# Side-chain swaps in a nanobody against a PTS IIA component

The target is the lactose/cellobiose-specific IIA component of a Bacillota phosphotransferase system (PTS), which couples sugar uptake to phosphorylation. Its sequence is: MEGMEEISFKIIAAVGEAKSLIMSAIGLANEKRFAEAKEQLAEAKEKFVVAHNAHFEMIQKEASGEQVELGLLLVHAEDQLMTTSLLHDMAGKMVEMYEKMYELHDEKGA

The starting nanobody is: QVQLQESGGGLVQPGGSLRLSCAASGGTLDSYYTSWVRQAPGEGREWVSSITRDFDWTFYADSVKGRFTIARDNVKNTLYLLMDSLKSDDTAVYYCAKDDEANPYRPFAHWGQGTQVTVSS

Computed backbone of the complex, before any changes:
Amino acid sequence: MEGMEEISFKIIAAVGEAKSLIMSAIGLANEKRFAEAKEQLAEAKEKFVVAHNAHFEMIQKEASGEQVELGLLLVHAEDQLMTTSLLHDMAGKMVEMYEKMYELHDEKGA
Amino acid sequence: QVQLQESGGGLVQPGGSLRLSCAASGGTLDSYYTSWVRQAPGEGREWVSSITRDFDWTFYADSVKGRFTIARDNVKNTLYLLMDSLKSDDTAVYYCAKDDEANPYRPFAHWGQGTQVTVSS
Repeated sequence: MEGMEEISFKIIAAVGEAKSLIMSAIGLANEKRFAEAKEQLAEAKEKFVVAHNAHFEMIQKEASGEQVELGLLLVHAEDQLMTTSLLHDMAGKMVEMYEKMYELHDEKGA
Repeated sequence: QVQLQESGGGLVQPGGSLRLSCAASGGTLDSYYTSWVRQAPGEGREWVSSITRDFDWTFYADSVKGRFTIARDNVKNTLYLLMDSLKSDDTAVYYCAKDDEANPYRPFAHWGQGTQVTVSS
């Protein structure tokens, strides 16, 4: 069982990798590279599994009645996980929007 | 304030199945984590399963993995636990629990009353 600081760093690292992939996916979609964008989002999703697994070690302690100490590093890790997962969801919608936008543009003979 | 009410518990033979339900009122189950936790007689509480808001990821304690399935129906505002291949070790009171939107760093802010599951030959 890893310490809370180590778990927090694992979450932050995995989420940071996900964020980089998510931003890359948006850029790819803007360039009409939709298959690559979707692949990047899928890879980013894999990083969230790693982050959630690390997080659930803390959840198990809380369930048993052990109250985990909420230090600034742990709060930061949780915030990064929550905000980046929202970013992933929004990026997926943005890729779909780019795809539809270019479909409409191509239909009008641009 | 959200209120959680479990149902579906009962007496079942080993190898049997049950489906637990947790109905929410006064709030939603669209929390960051929504969970089942159980407590056997004379024992501490044990996390069983959780479902996340992002991607509806499901997670299970090793003791129930492959036998239990968690699901959430946001339209019915209900959390489910499908329990298959039940063993005597699964005998416990089962609670649903969720975080508080105002303080999501504590995953077990709201609890139901519990429903008894008894597995007995």

The site spans two helical stretches of the target, Lys45 to Ser64 and Val75 to Asp89, and the intervening loop. Numbering is sequential along each chain, rather than by antibody convention. All structures and binding changes here are computed, not measured.

## 1. T52R

Binder Thr52, in CDR2, only grazes target His52. With arginine, predicted binding is about the same, and the starting design stays. Arg52 lies against target His52 and Leu81, but its longer reach brings no evident benefit.

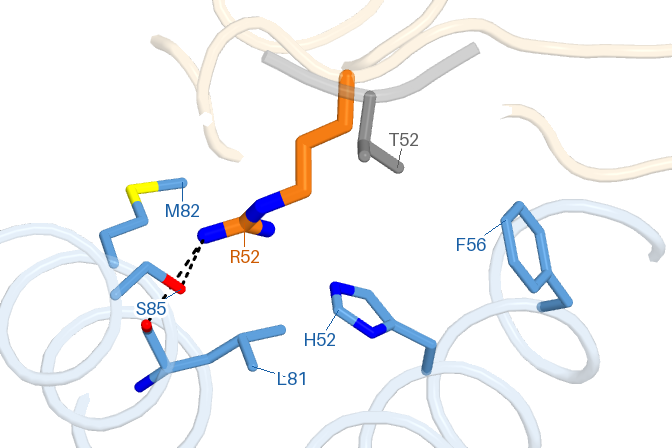
T52R, with the old side chain gray, the new one orange, and target residues including His52 and Leu81 blue. Throughout, dashed lines are the polar contacts of just the one model drawn; the description keeps to bonds found in a majority of the models.

## 2. D54Y and P107F

Binder Asp54 in CDR2 brushes target Ser85, while Pro107 in CDR3 rests on target Ile59 and Glu62. The variant ranks lower and is dropped. It cannot be placed reliably on the target, so contacts offer no explanation.

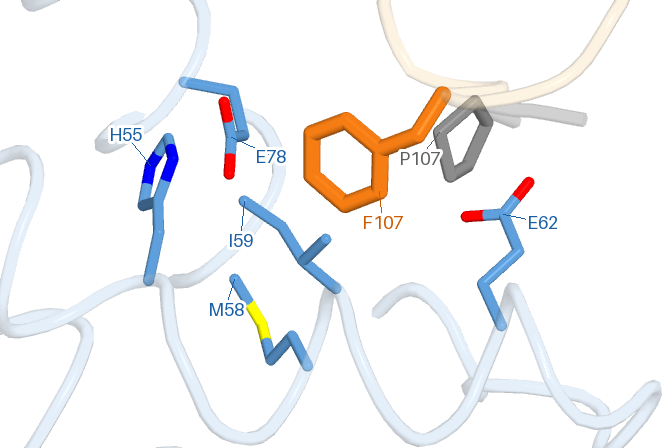
P107F with target His55, Ile59 and Glu62.

## 3. Y32V, Y33S and R106N

In CDR1, Tyr32 touches target Met82, and Tyr33 meets target His52, His55 and Phe56, hydrogen bonding to the histidines. Arg106 in CDR3 forms a salt bridge with target Glu62 and grips the neighboring loop. The predicted effect is negative, and no dependable pose emerges. Losing aromatic surface and charge may both matter, but the swaps cannot be separated.

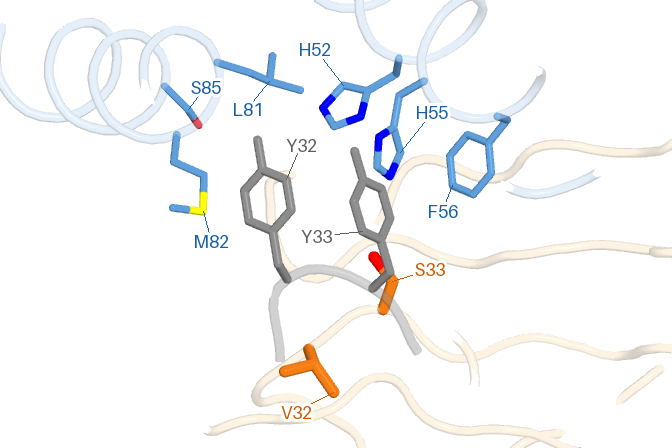
Y33S and Y32V with target His52, His55, Phe56 and Met82.

## 4. L29F, T52I and W57L

Leu29 in CDR1 has no lasting target contact. In CDR2, Thr52 grazes target His52, and Trp57 covers target Lys45, Val49 and His52. This variant is predicted to bind better and becomes the best design so far.

Binder Ile52 packs against target His52 and Phe56, Leu57 keeps only target Val49, and Phe29 still has no steady partner. Isoleucine plausibly suits those rings better than polar threonine, although its contribution is not isolated.

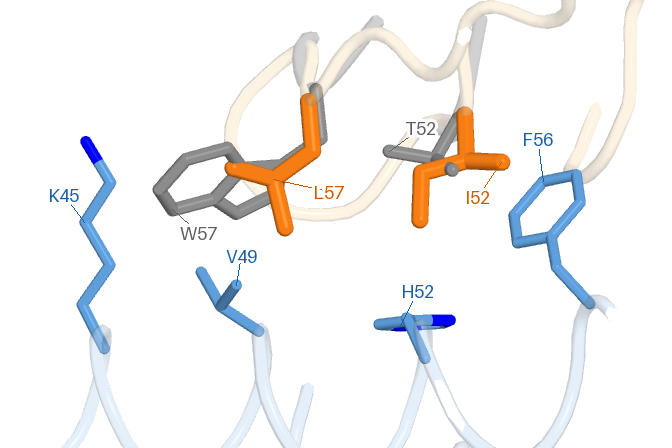
W57L and T52I with target Lys45, Val49, His52 and Phe56.

## 5. R106L

Binder Arg106 pairs with target Glu62, hydrogen bonds to the target's Val68 backbone and touches its Leu70. The swap is predicted to be harmless, but is not kept. Leu106 makes no stable contact, so the salt bridge appears dispensable here, perhaps offset by new packing such as binder Tyr33 against target Met82.

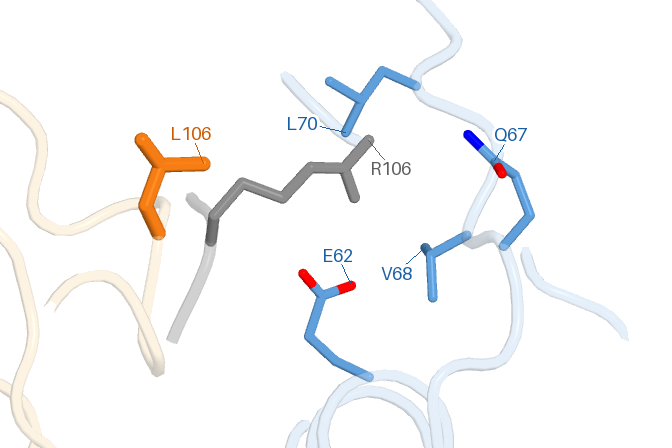
R106L with target Glu62, Val68 and Leu70.

## 6. S50I and R106Y

Ser50 in CDR2 sits against target Phe56, while binder Arg106 holds target Glu62 and the loop. The variant is predicted to bind far worse and has no reliable pose. Crowding by either isoleucine or the rigid tyrosine ring is possible, but no contacts confirm it.

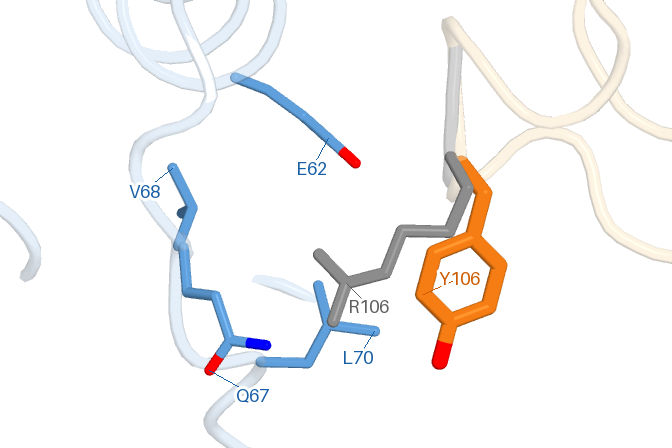
R106Y with target Glu62, Val68 and Leu70.

## 7. D54F

In the best design so far, binder Asp54 hydrogen bonds to target His52 and Ser85. Phenylalanine ranks about level and is not adopted. Its ring lies on target Ser85, Leu86 and Asp89, a gain that may be canceled by the lost hydrogen bonds and reduced packing on target Phe56.

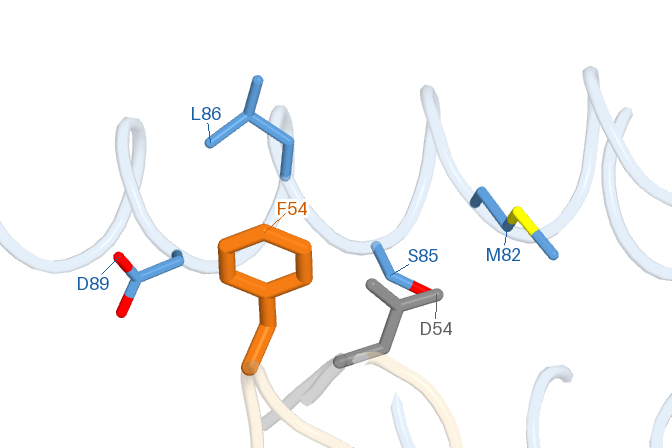
D54F with target Ser85, Leu86 and Asp89, the old binder overlaid on the new pose.

## 8. S50K, I52L and F55G

Binder Ser50 and Ile52 share target Phe56, Ile52 also meets target His52, and Phe55 in CDR2 touches target Lys45, Phe48 and His88. The predicted effect is neutral, and the swaps are set aside. The pose shifts: binder Lys50 hydrogen bonds to target His52, while binder Leu52 and Gly55 disengage. The rearrangement may compensate for the missing ring.

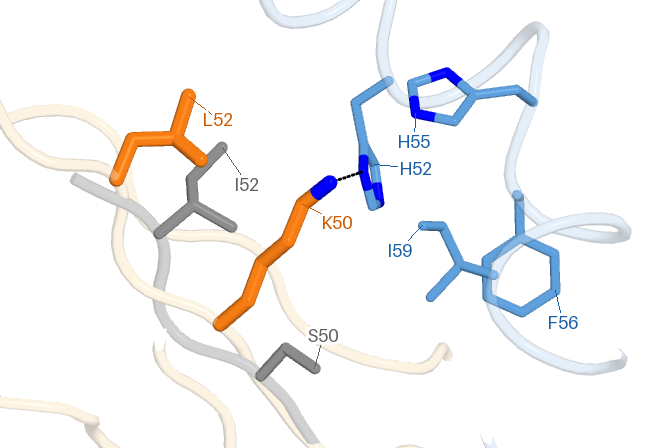
S50K and I52L with target His52, His55 and Phe56.

## 9. F108I

Phe108 in CDR3 rests on target Ile59, Glu62 and Ala63. Predicted binding hardly changes, so phenylalanine stays. Isoleucine retains target Glu62 and Ala63, suggesting that a smaller hydrophobic side chain suffices.

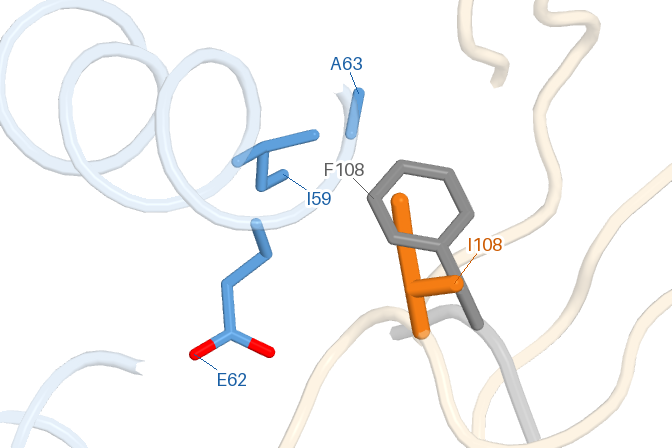
F108I with target Ile59, Glu62 and Ala63.

## 10. Y32V, L57Q and R106N

Binder Tyr32 contacts target His52 and Met82, Leu57 touches target Val49, and Arg106 pairs with target Glu62. The variant ranks far lower, without a trustworthy pose. Glutamine may suit the nonpolar valine poorly, but Y32V and R106N also appear in the unfavorable third variant and could be responsible.

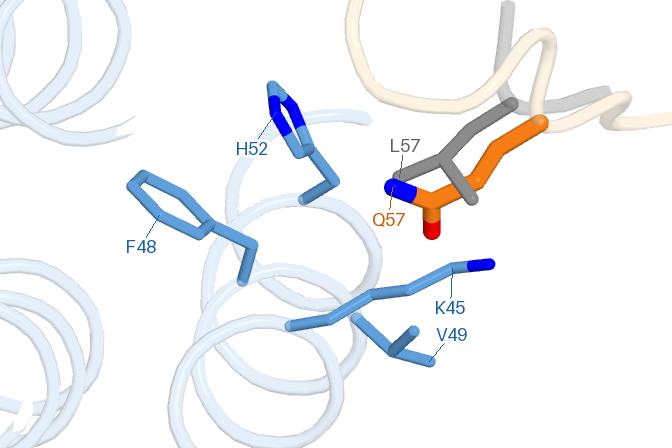
L57Q with target Lys45, Phe48 and Val49.

## 11. S50R

The binder's small Ser50 lies against target Phe56. Arginine is predicted to be harmful, and the pose is uncertain. Its bulk may be hard to accommodate; lysine is tolerated in the eighth variant, but with altered neighbors and a shifted pose.

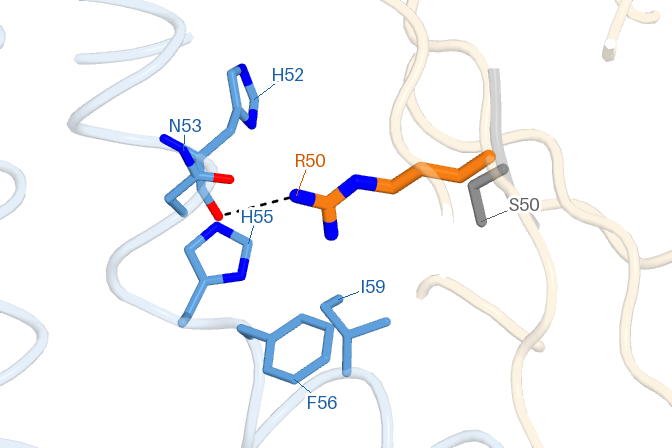
S50R with target His52, Phe56 and Ile59.

## 12. D54Y and P107F

Binder Asp54 now hydrogen bonds to target His52 and Ser85, and Pro107 still rests on target Ile59 and Glu62. The pair ranks higher, and both swaps join the best design so far.

Tyr54 lies along target Ser85, Leu86 and Asp89, while Phe107 reaches target His55 and Glu78. The rings plausibly cover more of both helices, though neither can be credited alone. The same pair ranks lower on the starting design, so its predicted benefit evidently depends on one or more of L29F, T52I and W57L.

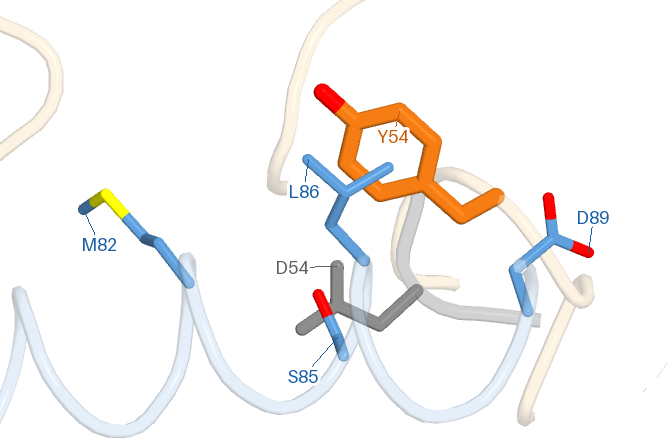
D54Y with target Ser85, Leu86 and Asp89, the old binder overlaid on the new pose.

## 13. F55L and R106V

Binder Phe55 sits among target Lys45, Phe48, Ser85 and His88, while Arg106 engages target Glu62 and the loop. The variant is predicted to bind worse. Leu55 trades packing on target Lys45 for a backbone hydrogen bond, and Val106 scarcely reaches target Glu62. Shorter reach at either position could explain the decline.

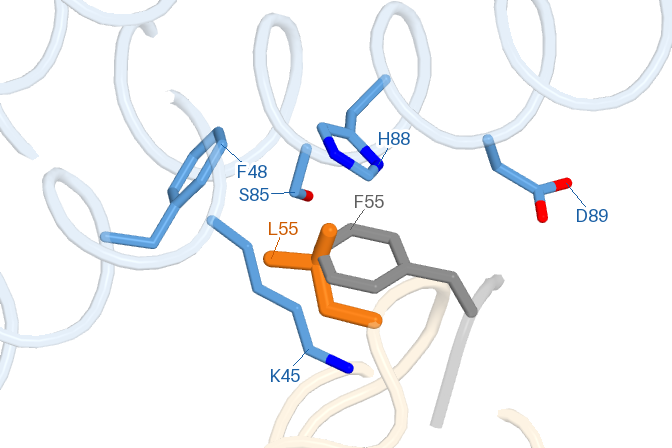
F55L with target Lys45, Phe48, Ser85 and His88.

## 14. F55M

Binder Phe55 again starts against target Lys45, Phe48, Ser85 and His88. Methionine is predicted to be helpful and is carried forward. It preserves that packing, while its backbone hydrogen bonds to target Lys45 and Asp89. Binder Tyr32 also gains hydrogen bonds to target His52 and Ser85. A long, flexible side chain may let CDR2 settle more closely.

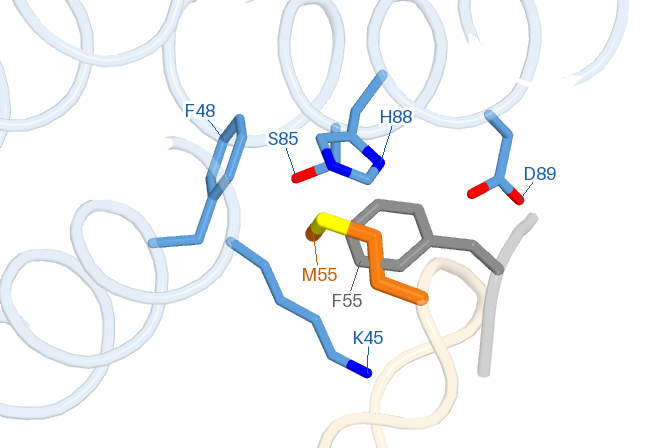
F55M with target Lys45, Phe48, His88 and Asp89.

## 15. Y105K and R106T

Tyr105 in CDR3 nestles among target Leu70, Val75, Glu78 and Asp79, hydrogen bonding to the last, while binder Arg106 pairs with target Glu62. The predicted effect is strongly negative. Lys105 keeps only target Leu70, despite the nearby acids, and Thr106 hydrogen bonds to target Glu62. Since R106L is tolerated on an earlier design, the lost tyrosine is the likelier cause.

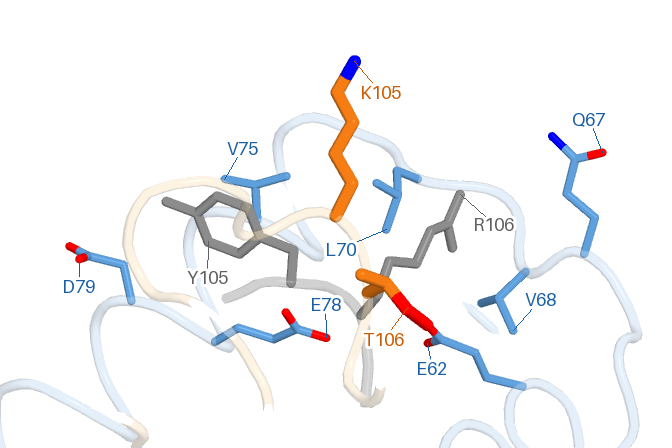
Y105K and R106T with target Glu62, Leu70, Val75 and Asp79.

## 16. Y33K and Y105L

Binder Tyr33 hydrogen bonds to target His55 and touches target Phe56; Tyr105 spans target Leu70, Val75, Glu78 and Asp79. This variant is predicted to bind far worse. Lys33 merely skims the helix, Leu105 loses target Asp79, and binder Arg106 loses its salt bridge and its hydrogen bond to the loop. Both tyrosines may help seat the binder, but their effects are not separated.

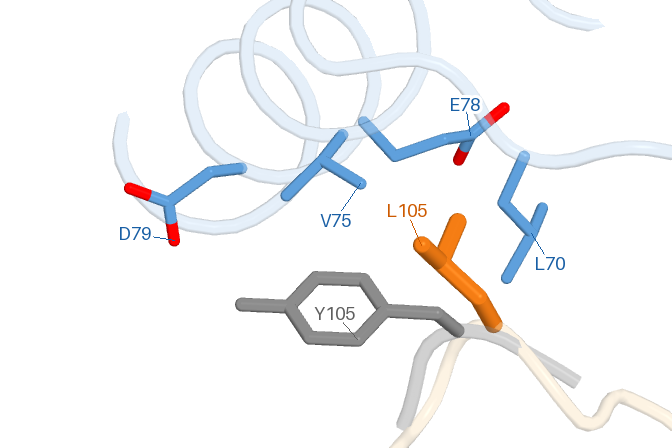
Y105L with target Leu70, Val75, Glu78 and Asp79.

## The final design and what the target favors

The best design overall is variant 14, which carries L29F, T52I, D54Y, F55M, W57L and P107F. It is predicted to bind far better than the start, with moderate confidence in the modelled interface.

Its sequence is: QVQLQESGGGLVQPGGSLRLSCAASGGTFDSYYTSWVRQAPGEGREWVSSIIRYMDLTFYADSVKGRFTIARDNVKNTLYLLMDSLKSDDTAVYYCAKDDEANPYRFFAHWGQGTQVTVSS

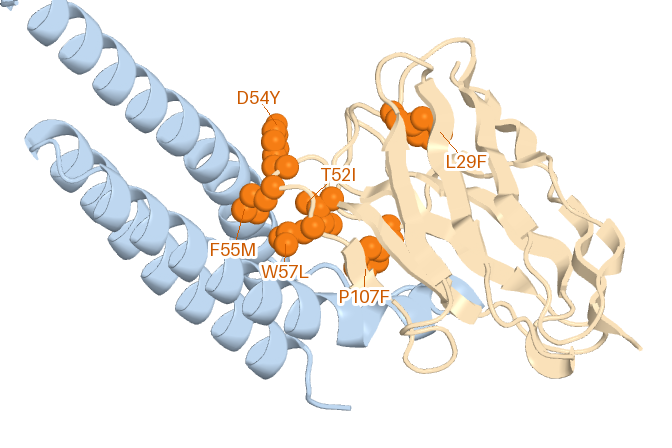
The final complex, with the target pale blue, the binder pale orange and the changed side chains as orange spheres.

The predictions favor aromatic and hydrophobic coverage of both helices, supported by hydrogen bonds. Binder tyrosines 32, 33 and 105 supply both at target His52, His55 and Asp79, respectively. Flexible Met55, the only gain traced to a single swap, suits the patch around target Phe48 and His88. Binder Ile52 is favored together with Phe29 and Leu57, and on that background so are Tyr54 and Phe107. Binder position 108 accepts either hydrophobic residue tried.

The predictions argue against arginine at binder position 50 and against replacing those three tyrosines, although they are only changed alongside other residues. Binder Arg106 is safest retained: leucine alone is tolerated, but every combination that replaces it ranks lower.